Nanobody variants against a helical face of PTPN20

An arginine sits on a helix at the heart of this site, offering a charged tip for hydrogen bonds and a long stem for packing. Lysines flank it, with a hydrophobic patch and an exposed strand nearby. The protein is human tyrosine-protein phosphatase non-receptor type 20, or PTPN20.

Here is the target sequence: IMQEFMALELKNLPGEFNSGNQPSNREKNRYRDILPYDSTRVPLGKSKDYINASYIRIVNCGEEYFYIATQGPLLSTIDDFWQMVLENNSNVIAMITREIEGGIIKCYHYWPISLKKPLELKHFRVFLENYQILQYFIIRMFQVVEKSTGTSHSVKQLQFTKWPDHGTPASADSFIKYIRYARKSHLTGPMVVHCSAGIGRTGVFLCVDVVFCAIVKNCSFNIMDIVAQMREQRSGMVQTKEQYHFCYDIVLEV

The binder began as this nanobody: QVQLQESGGGLVQPGGSLRLSCAASGFTFSSYSMSWVRQAPGEGREWVSGISSSGGSTDYADSVKGRFTIARDNVKNTLYLLMDSLKSDDTAVYYCAKEARATWHDSEQYFDSWGQGTQVTVSS

This is the structural model for those sequences.
């Protein structure tokens, strides 16, 4: 396991980060060093404007699994985030962080605070239709309306709330339930998956979701290959050896 | 047919105590984890506490930890919630919920059966 992770770390991947590094886009990045590749970044609108987000396509056993891996939205990028969700027809957002962890802001509160008031953005109105707070995650149902067209889209957000400040969850079972609920909820578009930077916990989610689907279909899988595919499309997916090891811990749970 | 019937709710002053009960029938009660879930007017549902099928493992939402105790009696097929040090924020309808069997090989619902609920009102 460790040798595999080190091999992934040493692999020299070609790719450019010109869009994320433009001066006008630097304020749109939560972390300066964590940027989408130009070739796989998610464009916004016809002008192909910038958001820190990457398309991820993982192939296993002839099946393709399609995601958007992105950072936790900033106050200045909330409109862009909802535009991305609507334009890609995504109905699931998997949020693998609390808004504040260890006193540090990890993700801005980009959704309506209550059932009573919608979130009024420049181009969108987001309604919280209902929510359920479960033991390990929170389910929120949104309706997102674009003001100029009247176009609306239903979105389910699933926020995992029990990821420890350091390391990985002690119990794989809670994260398994979360991922399976997310997969069952999927209907349209790529799953939008984020944590704070959109590479660590996000990478674990994508890897484990693909492994789950393979096991359900009685298909083979290779965790190193899955992570390698992700890293070709968004730099540094699955950030730590502990996170990489956790992907294997799911197999032992079987 | 699965049936869950809550009782024991009522009006209580802040700092008071209540014991909720949930009578279960129509399934092998001792084979399933159970939870209490609450919903205040105009709010979403909030998981409060859960207990394993044997009763050996319990967990609580941070908002009630140290104040509420979940228990079960597998002979009487009854789930309990002992609520101490009640606050106005605890005012809600409390539901008994049967956790669906979670297997990572199958699709899952988090809860597959619910009771009608019992009202708890904490007012000064």
């Amino acid at each position: 396991i460790m040798q595999e992770f080190m091999a992934l770390e040493l692999k020299n991947l070609p790719g450019e980060f010109n869009s994320g590094n433009q001066p006008s886009n630097r304020e749109k990045n939560r972390y300066r060093d964590i940027l989408p590749y130009d070739s796989t970044r998610v464009p916004l609108g016809k002008s192909k404007d910038y958001i820190n987000a990457s398309y991820i396509r993982i192939v296993n056993c002839g099946e393709e699994y399609f995601y958007i891996a992105t950072q936790g939205p900033l106050l200045s990028t909330i409109d862009d985030f909802w535009q991305m969700v609507l334009e890609n027809n995504s109905n699931v957002i998997a949020m693998i962080t609390r808004e504040i962890e260890g006193g540090i802001i990890k993700c801005y509160h980009y959704w309506p605070i209550s059932l009573k008031k919608p979130l009024e953005l420049k181009h969108f109105r987001v309604f919280l239709e209902n929510y359920q707070i479960l033991q390990y995650f929170i389910i929120r149902m949104f309706q997102v309306v674009e003001k100029s067209t009247g176009t609306s889209h239903s979105v389910k957000q699933l926020q995992f709330t029990k990821w420890p400040d350091h390391g990985t969850p002690a119990s794989a079972d809670s994260f398994i339930k979360y991922i399976r609920y997310a997969r069952k909820s999927h209907l349209t578009g790529p799953m939008v998956v984020h944590c704070s930077a959109g590479i660590g916990r996000t990478g674990v989610f994508l890897c484990v979701d693909v492994v789950f689907c393979a096991i359900v279909k009685n298909c083979s899988f290779n965790i190193m290959d899955i992570v390698a595919q992700m890293r070709e499309q968004r730099s540094g997916m699955v950030q730590t050896k502990e996170q990489y090891h956790f992907c294997y811990d799911i197999v032992l749970e079987v | 047919q699965v049936q869950l019937q809550e009782s024991g709710g009522g009006l209580v002053q802040p700092g008071g105590s209540l014991r909720l009960s949930c009578a279960a029938s129509g399934f092998t009660f001792s084979s399933y984890s159970m939870s209490w879930v609450r919903q205040a007017p105009g709010e979403g549902r909030e998981w409060v506490s859960g207990i394993s099928s044997s009763g050996g493992s319990t967990d609580y939402a941070d908002s009630v930890k140290g104040r509420f105790t979940i228990a079960r009696d597998n002979v009487k097929n009854t789930l309990y919630l002992l609520m101490d040090s009640l606050k106005s924020d605890d005012t809600a309808v409390y539901y008994c919920a049967k956790e669906a069997r979670a297997t990572w090989h199958d699709s899952e619902q988090y809860f597959d059966s619910w009771g009608q609920g019992t009202q708890v009102t904490v007012s000064s």

However plausible they seem, all the structures and binding effects here were computed, not measured. Numbering runs sequentially along each chain, without an antibody scheme.

At the start, binder framework residues Glu43 to Trp47 lay along the target from Tyr131 to Gln135. The binder's CDR3 loop, where every mutation fell, reached across the helices and met that arginine, Arg180.

The first trial, W104M+Q109W, ranked about the same as the start. Binder Trp104 had rested on the target's hydrophobic patch at Phe212, Ile215 and Val254. Flexible methionine kept those contacts, added Val216, and traded a backbone hydrogen bond to Arg180 for packing. Binder Trp109 reached target Tyr181, but binder Tyr110 and Phe111 lost contact with target Phe137 and Leu134, respectively. Gains and losses may have cancelled, and the start remained the working design.

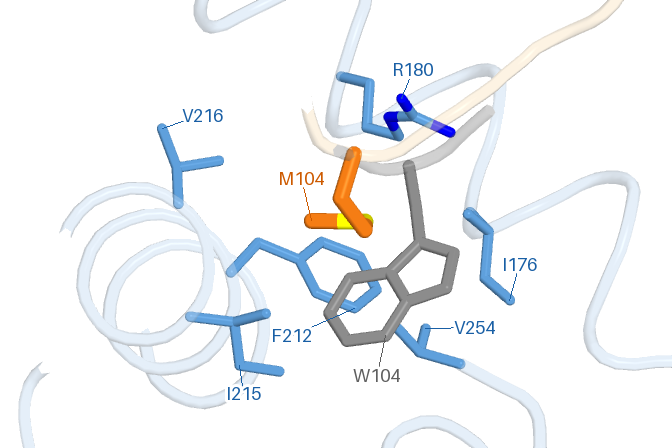
W104M, with the old side chain gray, the new one orange, and target residues including Phe212, Ile215 and Val254 blue. In every panel, a dashed line is a polar contact in that particular model; the text goes by what most predictions agree on, which may be fewer bonds.

Next came A102W+S107L, and the modelled interaction got stronger. Binder Ala102 had touched only target Lys177, whereas tryptophan spread over Ile176, Lys177 and Arg180. At binder position 107, serine had met target Lys184, and leucine met Lys177. Larger nonpolar groups probably covered the stems of these basic residues better, though neither mutation was tested alone. Both were carried forward.

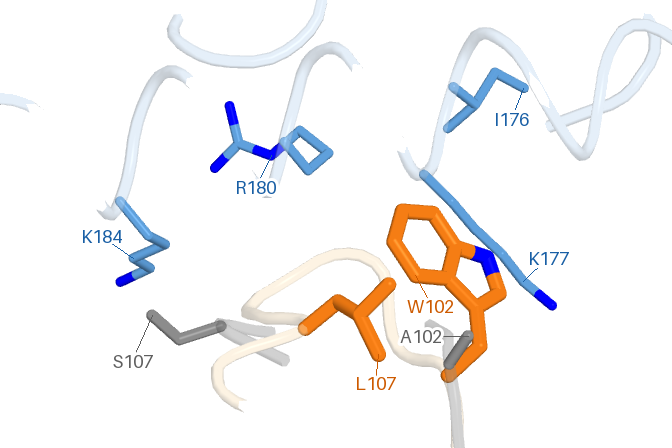
A102W+S107L beside target Ile176, Lys177, Arg180 and Lys184.

E99M+L107S ranked far worse than the working design. Binder Glu99 had formed a salt bridge with target Lys177, while binder Leu107 leaned on the same lysine. With the charge and the leucine both gone, the nanobody could not be placed reliably, so there were no new contacts to interpret.

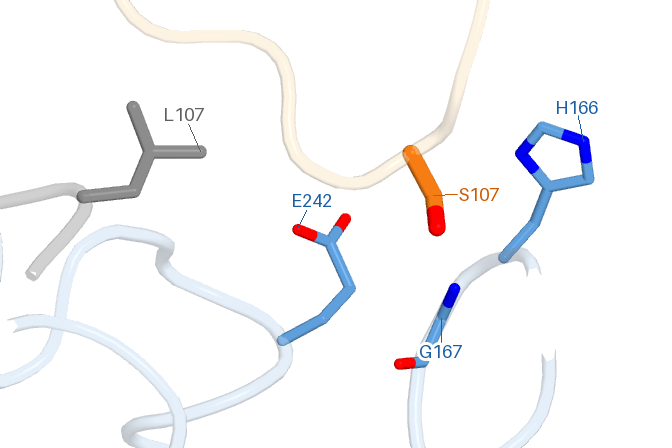
L107S, with the old binder laid onto the new pose near target His166, Gly167 and Glu242.

With H105L, the ranking hardly moved. The binder's histidine had grazed target Val216, and leucine only brushed Lys184, while neighboring loop residues gained some contacts and lost others. Position 105 seemed peripheral, and histidine stayed.

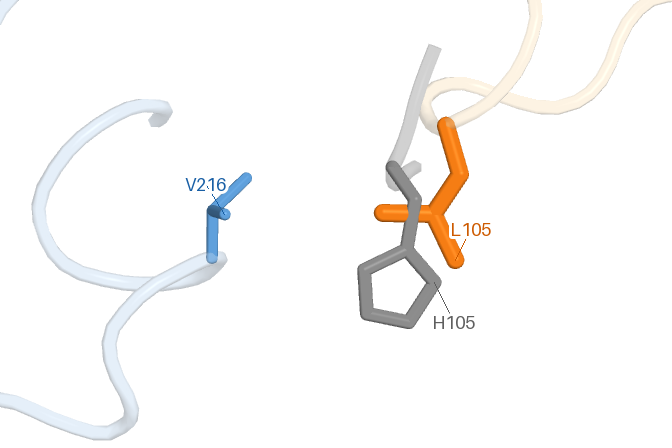
H105L next to target Val216.

The trial of E99Q+L107S was computed to be highly unfavorable. Glutamine has nearly the shape of glutamate but cannot form its salt bridge to target Lys177, and again no trustworthy pose emerged. Since the start had adopted a pose with Ser107, the lost charge was a reasonable suspect, but these paired mutations could not separate the causes. The binder kept Glu99 and Leu107.

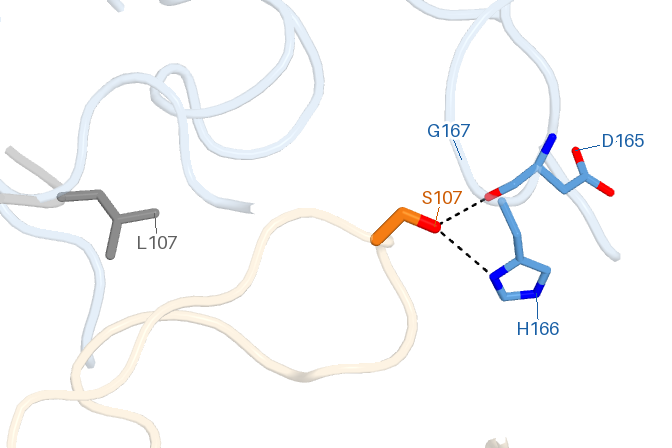
L107S, with the old binder superimposed on the new pose near target Asp165, His166 and Gly167.

W104Y+Y110I was superior by the score. In this comparison, binder Trp104 touched only target Val254, while tyrosine also reached Phe212. Binder Ile110 kept the contact Tyr110 had made with target Phe137 but dropped Leu134. Smaller side chains may have settled more easily on these nonpolar surfaces, although the credit belonged to the pair. Both entered the working design.

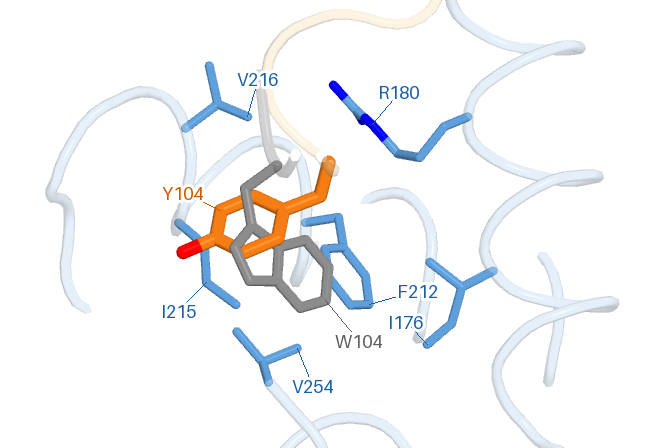
W104Y among target residues including Arg180, Phe212 and Val254.

After W102F, the modelled interaction became much weaker. Phenylalanine lay against target Ile176 and Lys177 just as tryptophan had, and binder Tyr104 even gained a hydrogen bond to the backbone of target Val254. The contacts did not explain the drop. Perhaps the broader ring of tryptophan, which was retained, covered the helix more fully.

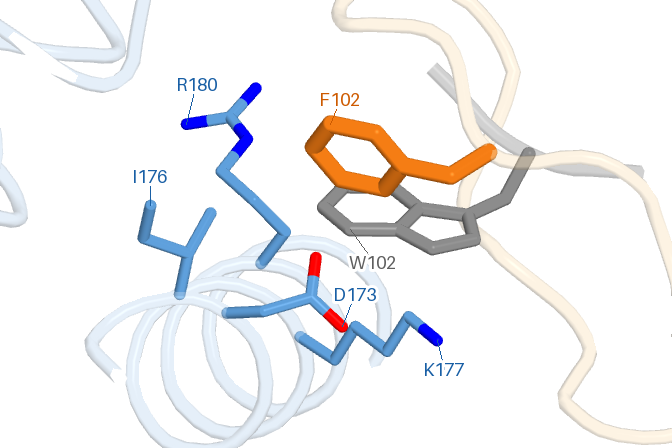
W102F with target Asp173, Ile176, Lys177 and Arg180.

Q109M proved far inferior by the score. Binder Gln109 had no lasting partner, and methionine merely skimmed target Lys184. Elsewhere, binder Leu107 shifted from target Lys177 to Lys184, and binder Glu99 lost its salt bridge. The cost plausibly came from the loop letting go of Lys177, and the mutation was dropped.

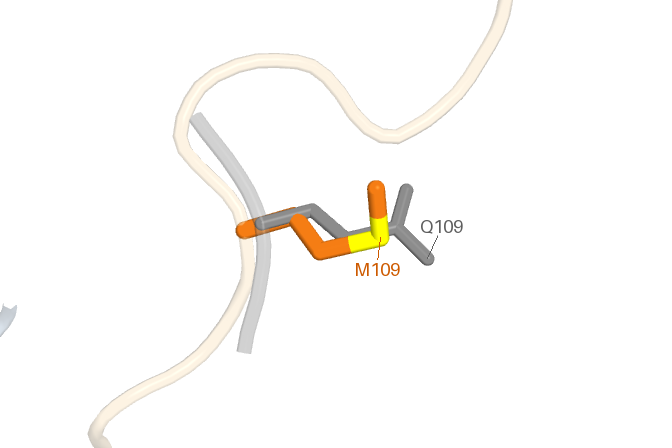
Q109M, with no target residue close enough to be drawn.

Then E108F ranked worse. Binder Glu108 had made no consistent contact, whereas phenylalanine lay against target Lys177 and Tyr181 and made a backbone hydrogen bond to Lys184. Yet binder Glu99 and Leu107 again lost hold of Lys177. The ring may have displaced more valuable interactions than it supplied, and it was not kept.

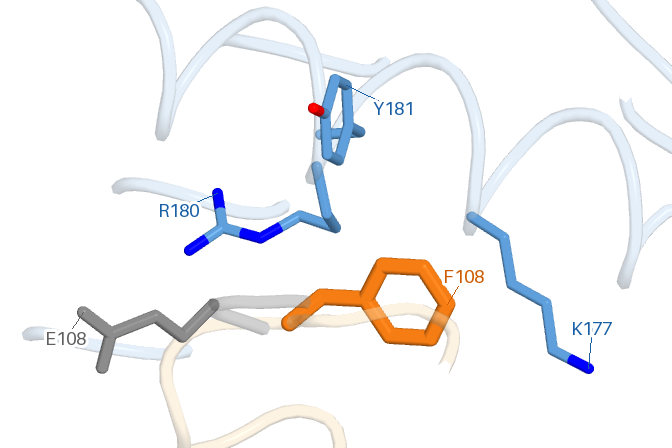
E108F, with the old binder laid onto the new pose beside target Lys177, Arg180 and Tyr181.

Q109E was computed to be favorable and joined the working design. Where glutamine had been unengaged, glutamate lightly touched target Lys184, and binder Glu108 gained a backbone hydrogen bond to that lysine. Methionine had made a similarly faint contact and fared badly, which suggested that negative charge near this basic helix was what helped.

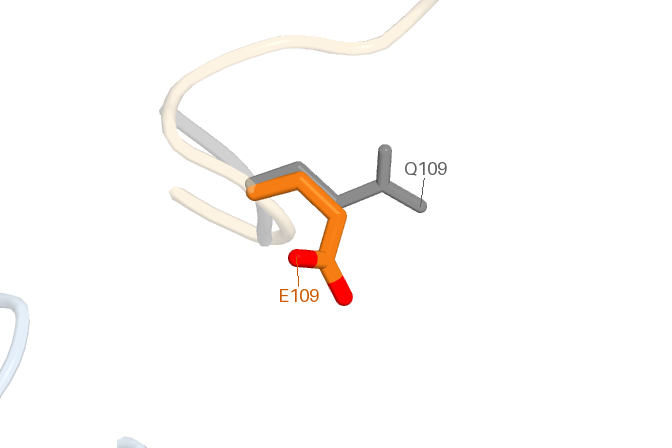
Q109E, shown without target residues because none lies close enough.

Y104I+I110P weakened the modelled interaction. Isoleucine at binder position 104 still touched target Arg180, Phe212 and Val254, but lacked tyrosine's contact with Ile215 and its backbone hydrogen bond to Arg180. Binder Ile110 had by now been touching target Leu134, Phe137 and Tyr181, and proline kept only Leu134. Thinner packing at either position could have been responsible, and neither mutation was retained.

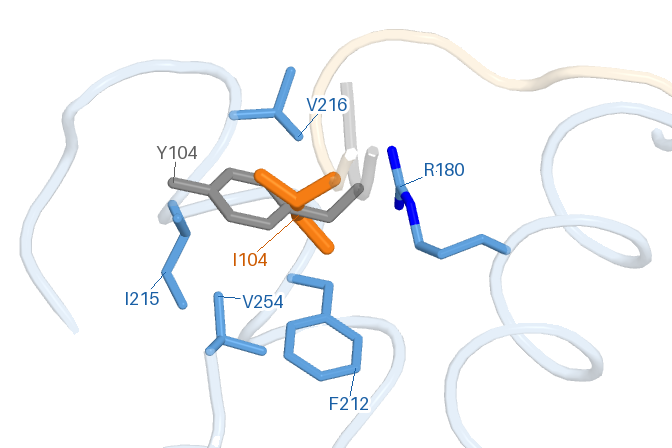
Y104I facing target Arg180, Phe212, Ile215, Val216 and Val254.

The pair Y104L+E108P ranked slightly better. Binder Leu104 preserved tyrosine's contacts and added packing against target Arg180 and Val216. Leucine branches farther from the backbone than isoleucine, which may have suited this patch. Binder Pro108 kept the backbone hydrogen bond to target Lys184, added contact with Arg180, and possibly stiffened the loop. The small gain could not be assigned to either alone, and both were carried forward.

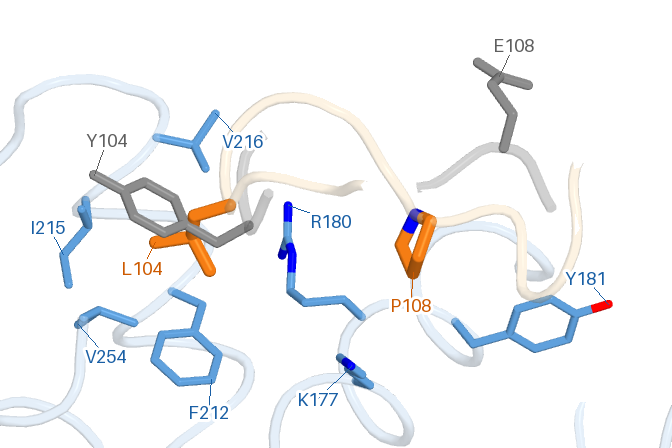
Y104L+E108P with target residues including Arg180, Tyr181, Phe212 and Val216.

For W102E, the computed effect was strongly unfavorable. Glutamate formed a salt bridge with target Arg180 but gave up tryptophan's packing on Ile176 and Lys177. Binder Leu104 also lost packing against target Arg180, Phe212 and Val216. A complementary charge apparently could not replace the broad ring, so Trp102 stayed.

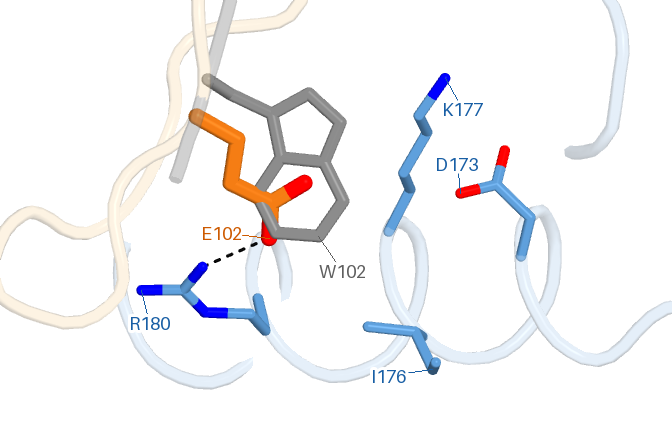
W102E beside target Asp173, Ile176, Lys177 and Arg180.

L107D+P108E came out inferior by the score. Binder Leu107 and Pro108 had both rested against target Arg180, and their replacements did not. Each acid made a backbone hydrogen bond to target Lys184 without forming a salt bridge, and binder Leu104 lost target Val254. Lost packing probably outweighed any attraction from the added charge, and the working design stood.

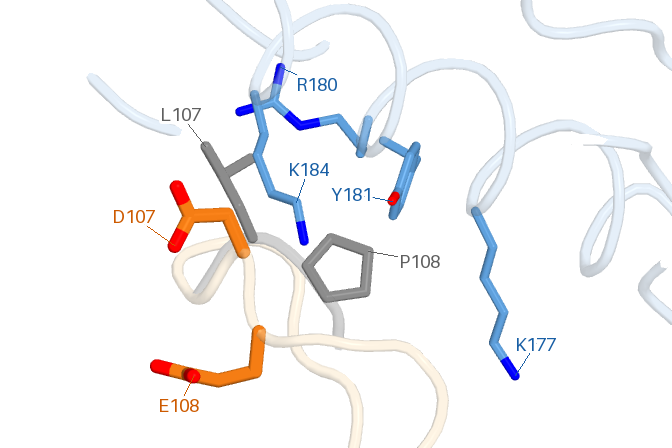
L107D+P108E near target Lys177, Arg180, Tyr181 and Lys184.

The best design overall thus carried A102W+W104L+S107L+E108P+Q109E+Y110I. It ranked far better than the start, and its interface was predicted with confidence.

This was its sequence: QVQLQESGGGLVQPGGSLRLSCAASGFTFSSYSMSWVRQAPGEGREWVSGISSSGGSTDYADSVKGRFTIARDNVKNTLYLLMDSLKSDDTAVYYCAKEARWTLHDLPEIFDSWGQGTQVTVSS

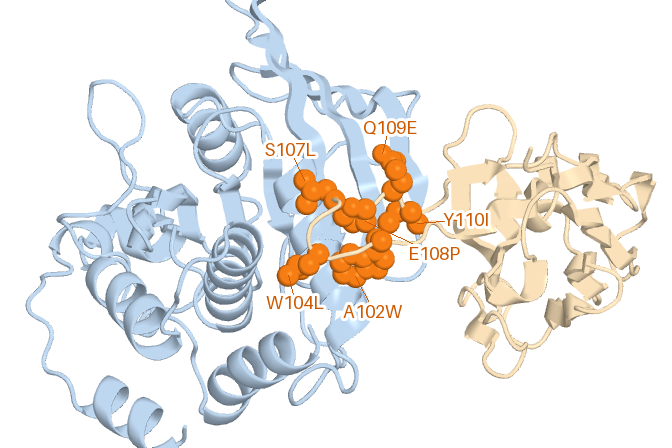
The whole final complex, with the target pale blue, the binder pale orange, and side chains that differ from the start as orange spheres.

So what did this target want from a binder? The favored models kept the framework against the target strand, with binder Arg45 and Trp47 pairing backbone to backbone along target Tyr131 and Ile133, and binder Asp59 hydrogen bonding to target Gln135. Those positions were never varied.

In CDR3, the predictions favored tryptophan at 102 over target Ile176 and Lys177, a nonpolar residue such as leucine at 104 on the Phe212 patch, and isoleucine at 110 against Leu134, Phe137 and Tyr181. Binder Leu107 and Pro108 covered target Arg180, while glutamates at 99 and 109 formed salt bridges with target Lys177 and Lys184 in the final model. Among these, only the choices at 102 and 109 were tested singly. The predictions disfavored a smaller ring or an acid at 102, acids at both 107 and 108, the combination of Ile104 and Pro110, and mutations that parted binder Glu99 from target Lys177.